Designing a nanobody against bleomycin resistance protein

The surface this nanobody covers is a stretch of beta strands and neighbouring loops on bleomycin resistance protein from Xanthomonadaceae. It offers a strand edge available for backbone pairing, two tryptophans among other hydrophobic side chains, and a scattering of charged groups, most of them acidic.

The target sequence is: MAHIQFHSVSPFLATEDLPTTLAFYLDKLGFALAWEWGEPTELAAVCRDEVELTLASRADAKPGGISRLYLHIDGIDSYHAQLQSAGVGITVAIADRPYGMRDFSVTDPAGNVLCFGQALPQPMSAAEAV

The starting nanobody sequence is: EVQLVESGGGLVQPGGSLTLSCAASGFSVEDWLTAWYRQAPGKKRELVAGIDDGDRTGYMDSVKGRFTISRDNAKNSVYLQMNSLRAEDTAVYYCAANEISSPYYIHDMDYWGQGTLVTVSS

Every structure and binding outcome described here is a computed prediction, not a measurement. Residues are numbered sequentially along each chain, not by an antibody scheme.

In the starting design, binder Thr57 and Tyr59 in CDR2 and Asp61 in the framework pair their backbones with target Gly38, Glu36 and Ala34, respectively. All three of the binder's recognition loops, the CDRs, touch target Trp37. Each mutant is made from the best design so far, called the incumbent, and is compared with it.

1. After R56T in CDR2, does the binder hold the target more or less avidly? More avidly, the prediction says. Binder Arg56 forms a salt bridge with target Glu42, and threonine gives this up to lie against target Trp37. Other contacts appear too: binder Asp52 forms a salt bridge with target Arg58, binder Pro103 rests against that same arginine, and binder Ser102 hydrogen-bonds to the backbone of target Asp60. The shorter side chain may let both CDR2 and CDR3 settle against this target loop, which would more than repay the lost charge pair. R56T is carried forward in the new incumbent.

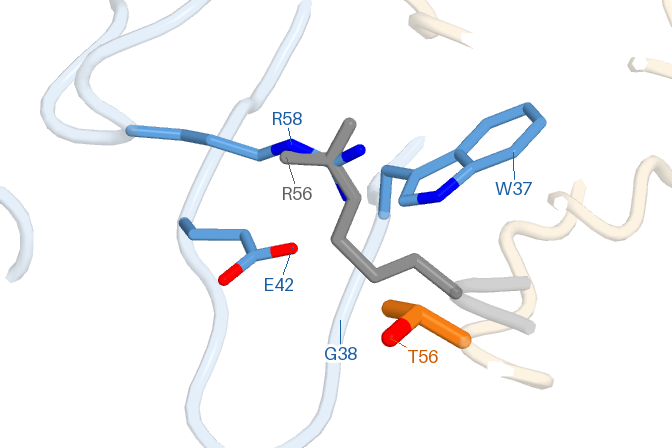
R56T is shown with target Trp37, Gly38, Glu42 and Arg58, with the old side chain in gray, the new one in orange and the target's residues in blue. The close-ups each come from a single predicted structure, whose polar contacts are dashed; the text follows the consensus of the predictions, so the two can differ.

2. Can I order G58Y without worrying about losing binding? No, predicted binding drops sharply. Binder Gly58 only grazes target Glu36 and Trp37, but it sits between the two CDR2 residues that pair with the target's strand. With tyrosine there, the nanobody has no reliable placement on the target. A likely reason is that the ring has no room where the two backbones run so close together. The incumbent stays.

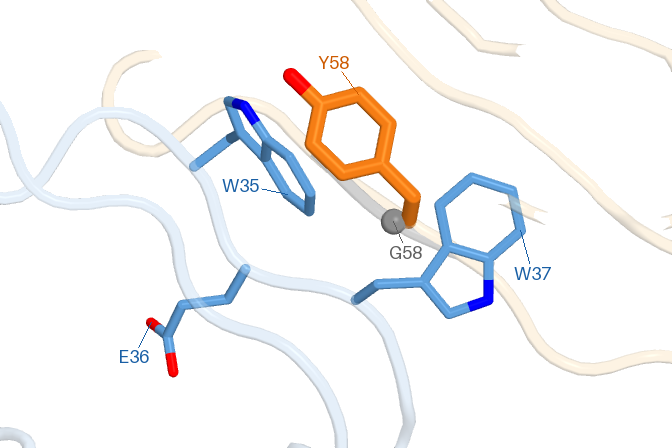
G58Y is shown beside target Trp35, Glu36 and Trp37.

3. True or false: I106T in CDR3 would boost the binder's affinity for the target. False; computed affinity falls a long way. Binder Ile106 lies against both target Trp35 and Trp37, whereas the smaller, more polar threonine reaches only Trp37. Binder Tyr104 gains a contact with target Leu43, but the links from binder Asp52 to target Arg58 and from binder Ser102 to target Asp60 disappear. Spanning both indole rings with a hydrophobic side chain appears to steady the wider interface, and isoleucine is kept.

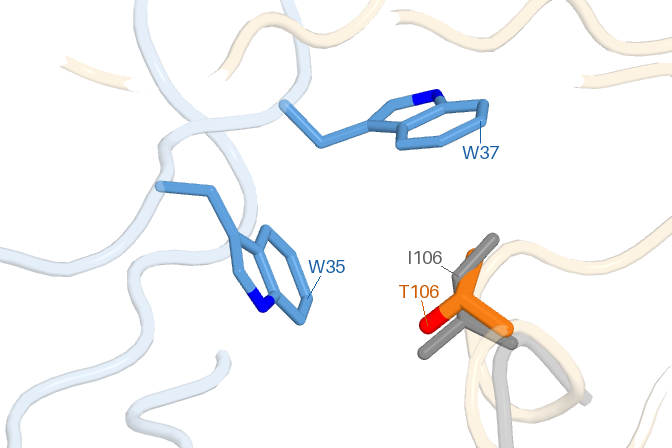
I106T is shown with target Trp35 and Trp37.

4. In what direction, if any, would P103Q move binding? Steeply downward, as modelled. Binder Pro103 in CDR3 nestles against target Trp37, Leu43 and Arg58. Glutamine keeps the first two and adds a hydrogen bond to target Glu42, while binder Tyr104 picks up target Leu43. However, target Arg58 loses both its contact with this position and its salt bridge to binder Asp52, and binder Ser102 loses its hydrogen bond. Proline restricts the backbone, so it may hold CDR3 in a shape worth more than the new polar contact. The edit is dropped.

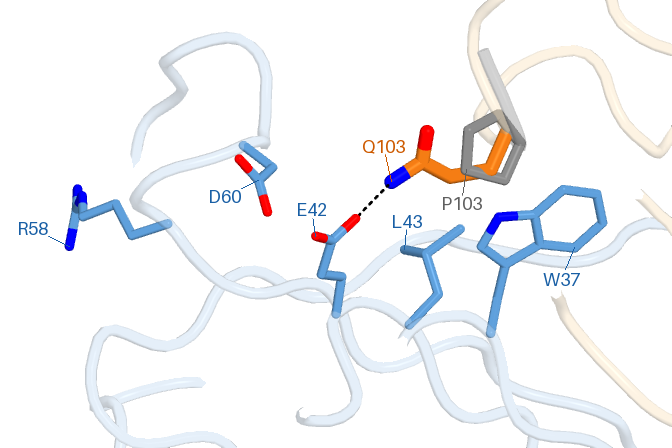
P103Q is shown among target Trp37, Glu42, Leu43, Arg58 and Asp60.

5. After G58S, does the nanobody bind more or less avidly? Far less avidly, by prediction. Where the CDR2 glycine lightly brushes target Glu36 and Trp37, serine leaves the complex without a dependable arrangement, so there are no new contacts to read. Since this small residue fares as poorly as tyrosine, the position may lack room for any side chain, or may need a backbone conformation that glycine adopts most easily. Binder Gly58 remains.

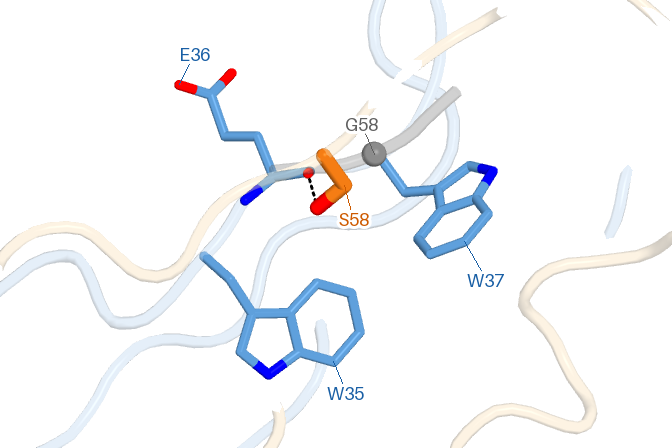
G58S is shown next to target Trp35, Glu36 and Trp37.

6. Can I order S101Y and count on keeping binding? No, binding is expected to fall heavily. Binder Ser101 in CDR3 makes only glancing contact with target Arg58 and Asp60. Tyrosine finds no lasting partner on the target, and the neighbouring binder Ser102 loses its hydrogen bond to the backbone of target Asp60. The large ring seems to disturb the loop while contributing nothing of its own, and the incumbent is unchanged.

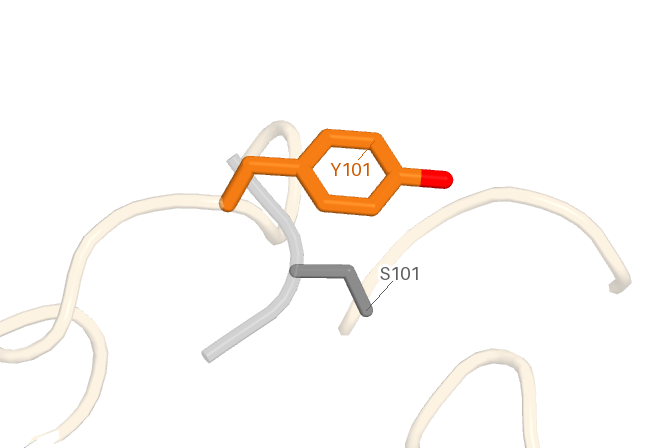
S101Y is shown with no target residue near enough to be drawn.

7. True or false: P103T would raise affinity for the target. False; predicted affinity goes down by a wide margin. Threonine preserves proline's contacts with target Trp37 and Leu43 but not the one with Arg58. Further along CDR3, binder Ser102 loses its bond to target Asp60, and binder Tyr104 loses a contact it makes with target Ala61 in the incumbent. Threonine is close to proline in size, which suggests that the ring's shape or stiffness matters more than its volume. Proline stays.

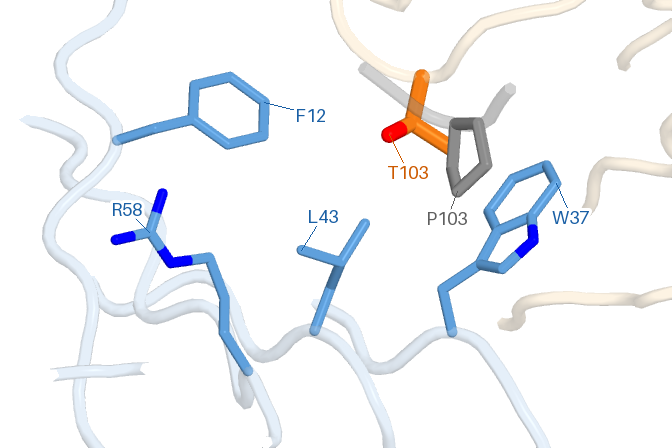
P103T is shown with target Phe12, Trp37, Leu43 and Arg58.

8. Which way, if at all, would T56F move binding? Downward, according to the computation. Binder Thr56 sits against target Trp37, while phenylalanine merely skims Trp37 and Arg58. An aromatic ring can stack on either kind of side chain, but only if the backbone presents it at a suitable distance and angle. With both arginine and phenylalanine trailing threonine, this CDR2 position appears to prefer a compact residue. The incumbent keeps Thr56.

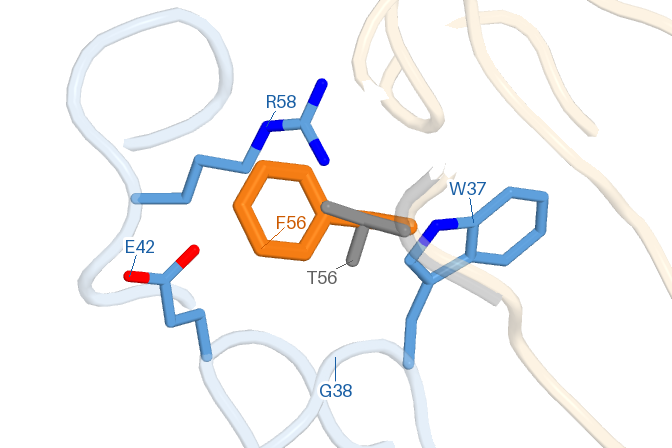
T56F is shown near target Trp37, Gly38, Glu42 and Arg58.

9. After L33Y in the binder's CDR1, is the target held more or less avidly? Much less avidly, the modelling suggests. Binder Leu33 is one of the side chains gathered around target Trp37, and the tyrosine mutant yields no trustworthy bound structure. Leucine probably fits a confined space beside the indole that cannot take a longer, flatter side chain with a polar tip. The edit is set aside.

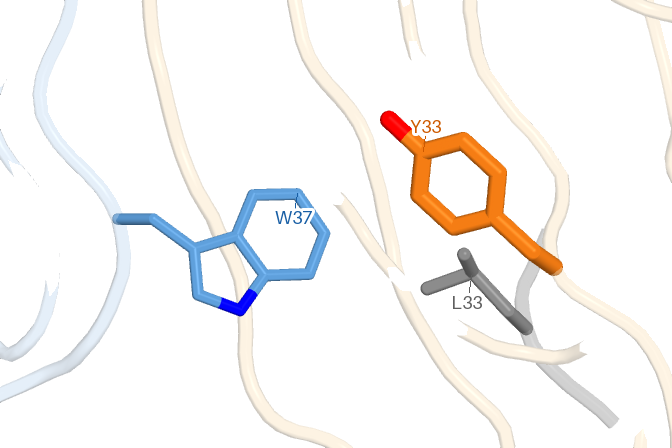
The binder edit L33Y is shown with target Trp37.

10. Is P103I safe to order as far as binding goes? No, a large loss of binding is predicted. Isoleucine touches target Trp37 and Leu43, as proline does, and also reaches Trp35, but it lets go of Arg58. The contacts of binder Ser102 with target Asp60 and binder Tyr104 with target Ala61 are lost as well. Extra hydrophobic contact with the strands apparently cannot compensate for loosening CDR3 from the target's loop. The incumbent stands.

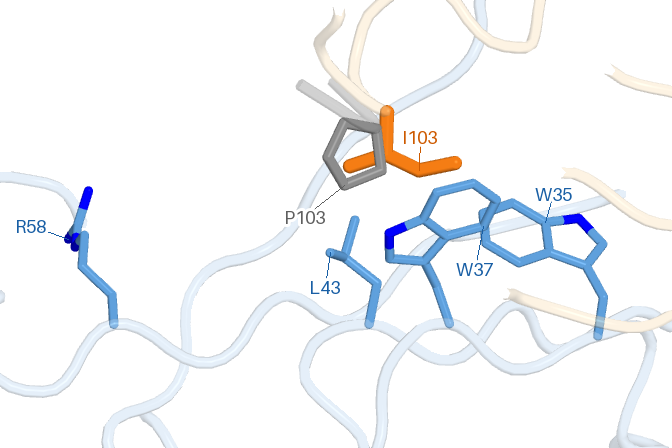
P103I is shown among target Trp35, Trp37, Leu43 and Arg58.

11. True or false: Y104F would boost affinity. False; modelled affinity stays about level. Binder Tyr104 in CDR3 leans on target Phe12 and Ala61, and phenylalanine does the same. The two differ only by a hydroxyl group, which therefore seems to add little at this nonpolar patch. With no clear gain, the edit is not carried forward.

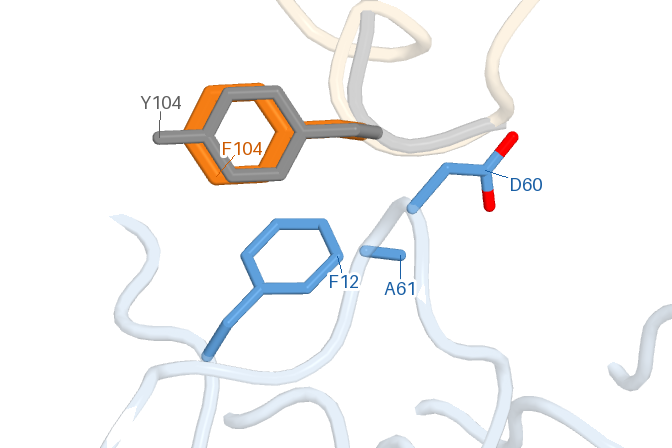
Y104F is shown with target Phe12, Asp60 and Ala61.

12. In what direction, if any, would G50F shift binding? Sharply downward, in the prediction. Binder Gly50, at the start of CDR2, is only just in contact with target Trp37. Phenylalanine there leaves the nanobody with no convincing position on the target. A glycine's faint contact need not signal a cavity waiting to be filled: the absence of a side chain may be what makes room for the target's tryptophan. Glycine is retained.

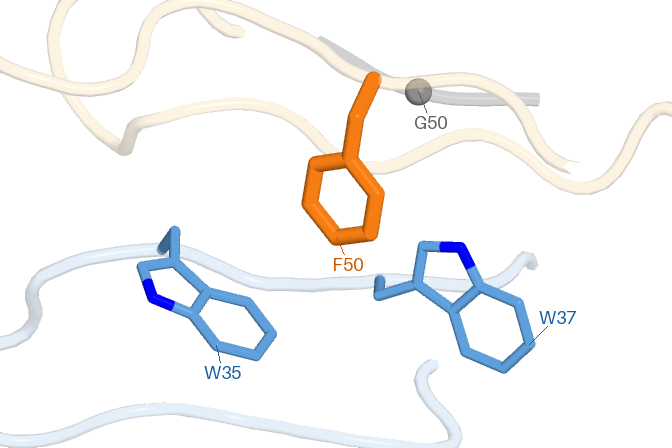
G50F is shown beside target Trp35 and Trp37.

13. After P103E, does the binder engage the target more or less avidly? Far less avidly, as computed. Glutamate still touches target Trp37 and Leu43, but it loses proline's contact with target Arg58 and brings a negative charge close to target Glu42. Binder Asp52, Ser102 and Tyr104 also lose their respective links to target Arg58, Asp60 and Ala61. Repulsion may add to the damage, but the uncharged replacements suffer greatly too, so losing proline itself is the likelier common cause. The incumbent keeps Pro103.

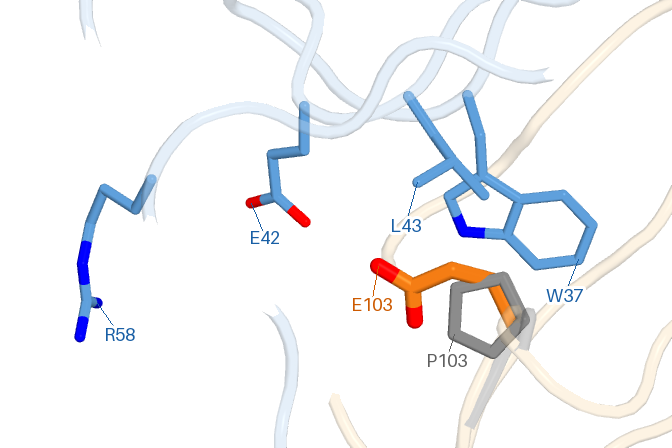
P103E is shown with target Trp37, Glu42, Leu43 and Arg58.

14. Can I order Y104A without worrying about losing binding? Yes, binding is predicted to improve. Binder Tyr104 touches target Phe12 and Ala61, and alanine keeps only the contact with Ala61. The contacts alone do not explain the gain. Since phenylalanine performs like tyrosine and alanine does better, one possibility is that an aromatic ring here costs more in crowding or loop strain than it earns. Y104A joins R56T in the new incumbent.

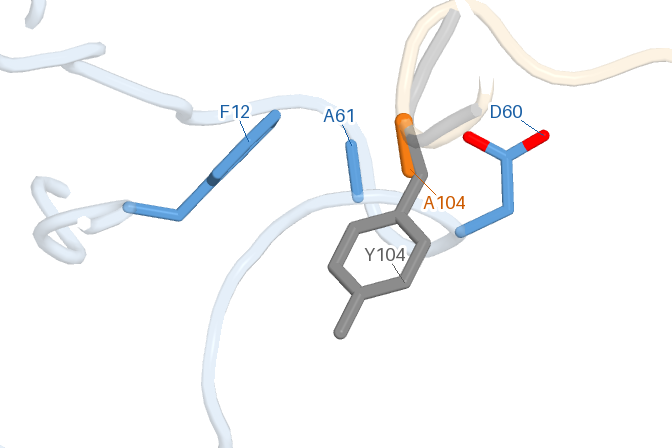
Y104A is shown near target Phe12, Asp60 and Ala61.

15. True or false: G50R would strengthen the binder's affinity. False; expected affinity drops steeply. In place of glycine's slight touch on target Trp37, arginine gives no settled complex. It is more flexible than phenylalanine and its charge might suit an acidic surface, yet it fares very poorly as well. That points to bulk as the shared difficulty at this CDR2 position. The edit is discarded.

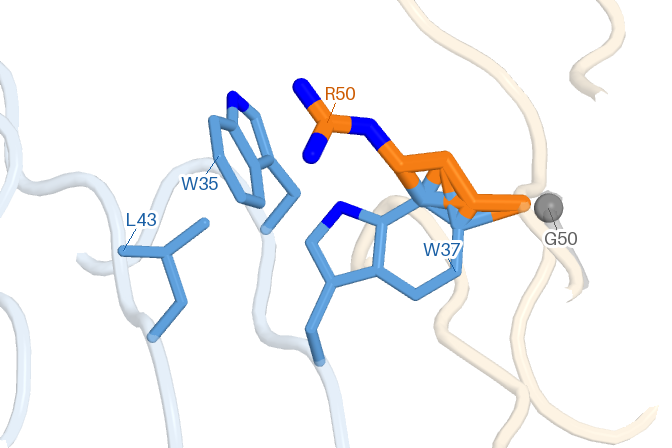
G50R is shown with target Trp35, Trp37 and Leu43.

16. Where, if anywhere, would G50W take binding? A long way down, by the prediction. Binder Gly50 lies at the margin of target Trp37, and a tryptophan in its place produces no credible bound arrangement in which the two rings could stack. As with phenylalanine and arginine, the simplest inference is that a large side chain obstructs the approach to the target. The incumbent holds.

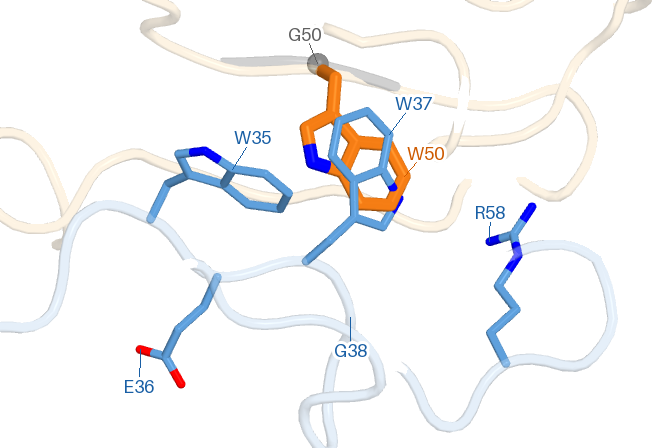
The G50W mutant is laid onto the earlier design's pose, with target Trp35, Glu36, Trp37, Gly38 and Arg58 drawn.

17. After I51V, does the nanobody bind more or less avidly? Apparently neither; predicted binding looks much the same. Binder Ile51 in CDR2 has only a marginal contact with target Trp37, and so does valine. Both are branched hydrophobic residues that suit a strand, and the carbon removed seems to matter little to the interface. Isoleucine stays in the incumbent.

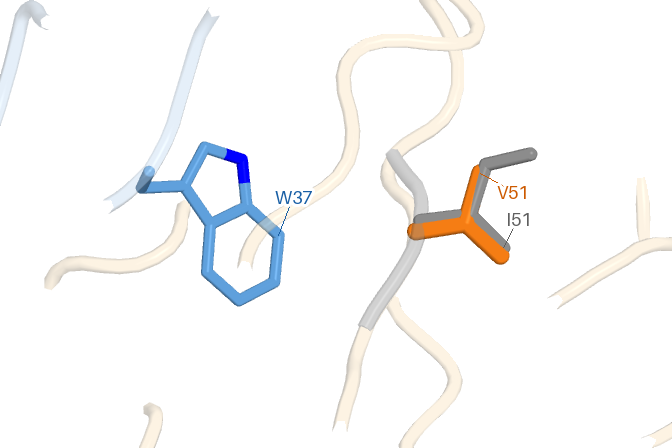
I51V is shown with target Trp37.

18. Can I order S102R without putting binding at risk? No, modelled binding drops. Binder Ser102 in CDR3 both touches target Asp60 and hydrogen-bonds to its backbone. Arginine keeps the touch but loses the bond, and forms no salt bridge with the aspartate. Elsewhere, binder Thr56 gains a backbone hydrogen bond to target Trp37, binder Ala104 reaches target Phe12, and binder Asp52 is no longer near the like charge of target Glu42. That these changes do not rescue the mutant suggests that serine's small size and hydrogen bond are valuable. The edit is not kept.

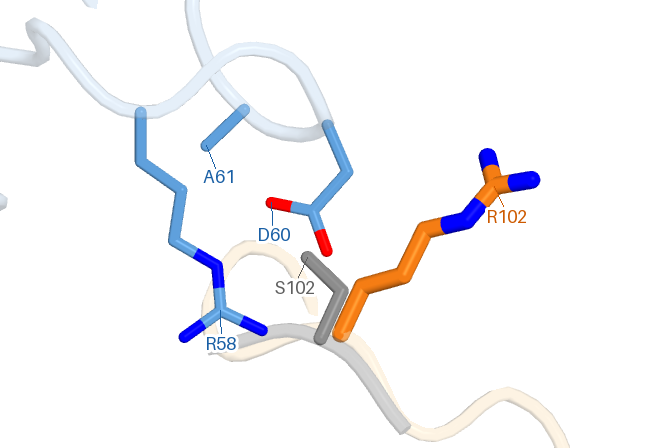
S102R is shown with target Arg58, Asp60 and Ala61.

The best design overall is R56T+Y104A. It is predicted to bind far better than the starting nanobody, although its modelled interface is only moderately certain.

Its sequence is: EVQLVESGGGLVQPGGSLTLSCAASGFSVEDWLTAWYRQAPGKKRELVAGIDDGDTTGYMDSVKGRFTISRDNAKNSVYLQMNSLRAEDTAVYYCAANEISSPAYIHDMDYWGQGTLVTVSS

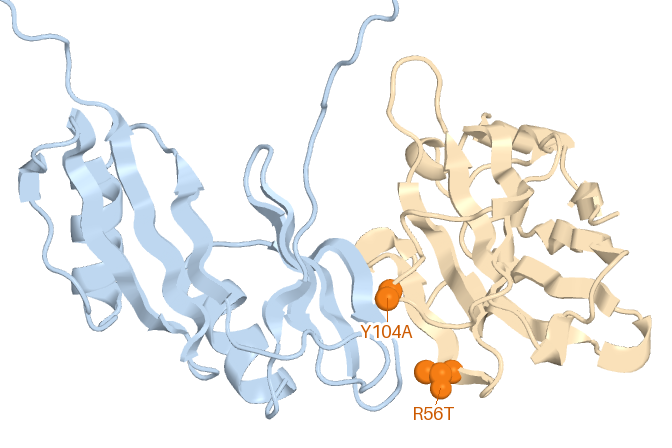
The whole final complex is shown with the target in pale blue, the binder in pale orange and the side chains changed by R56T+Y104A as orange spheres.

What does this target want from a binder? The predictions favor a close hydrophobic fit around target Trp35 and Trp37. Binder Leu33, Thr56 and Pro103 lie against Trp37, binder Leu47 meets Trp35, and binder Ile106 spans both. Alongside them, binder Thr57, Tyr59 and Asp61 pair with the target's backbone and binder Lys64 forms a salt bridge with target Glu36, though no mutant tests these four positions.

The predictions also favor a hold on the target loop bearing Arg58, Asp60 and Ala61. On the binder, this comes from an acidic Asp52, small hydrogen-bonding serines at 101 and 102, a rigid proline at 103 and an alanine at 104. Compact residues do best among those tried at binder positions 56 and 104, and position 51 accepts either isoleucine or valine.

The changes to avoid in the binder, on this computed evidence, are replacing Gly50, Gly58 or Pro103, putting a smaller polar residue at 106, and adding bulk at 33, 56, 101 or 102. A new contact elsewhere does not pay off in any mutant that also loosens the hold on the target's loop.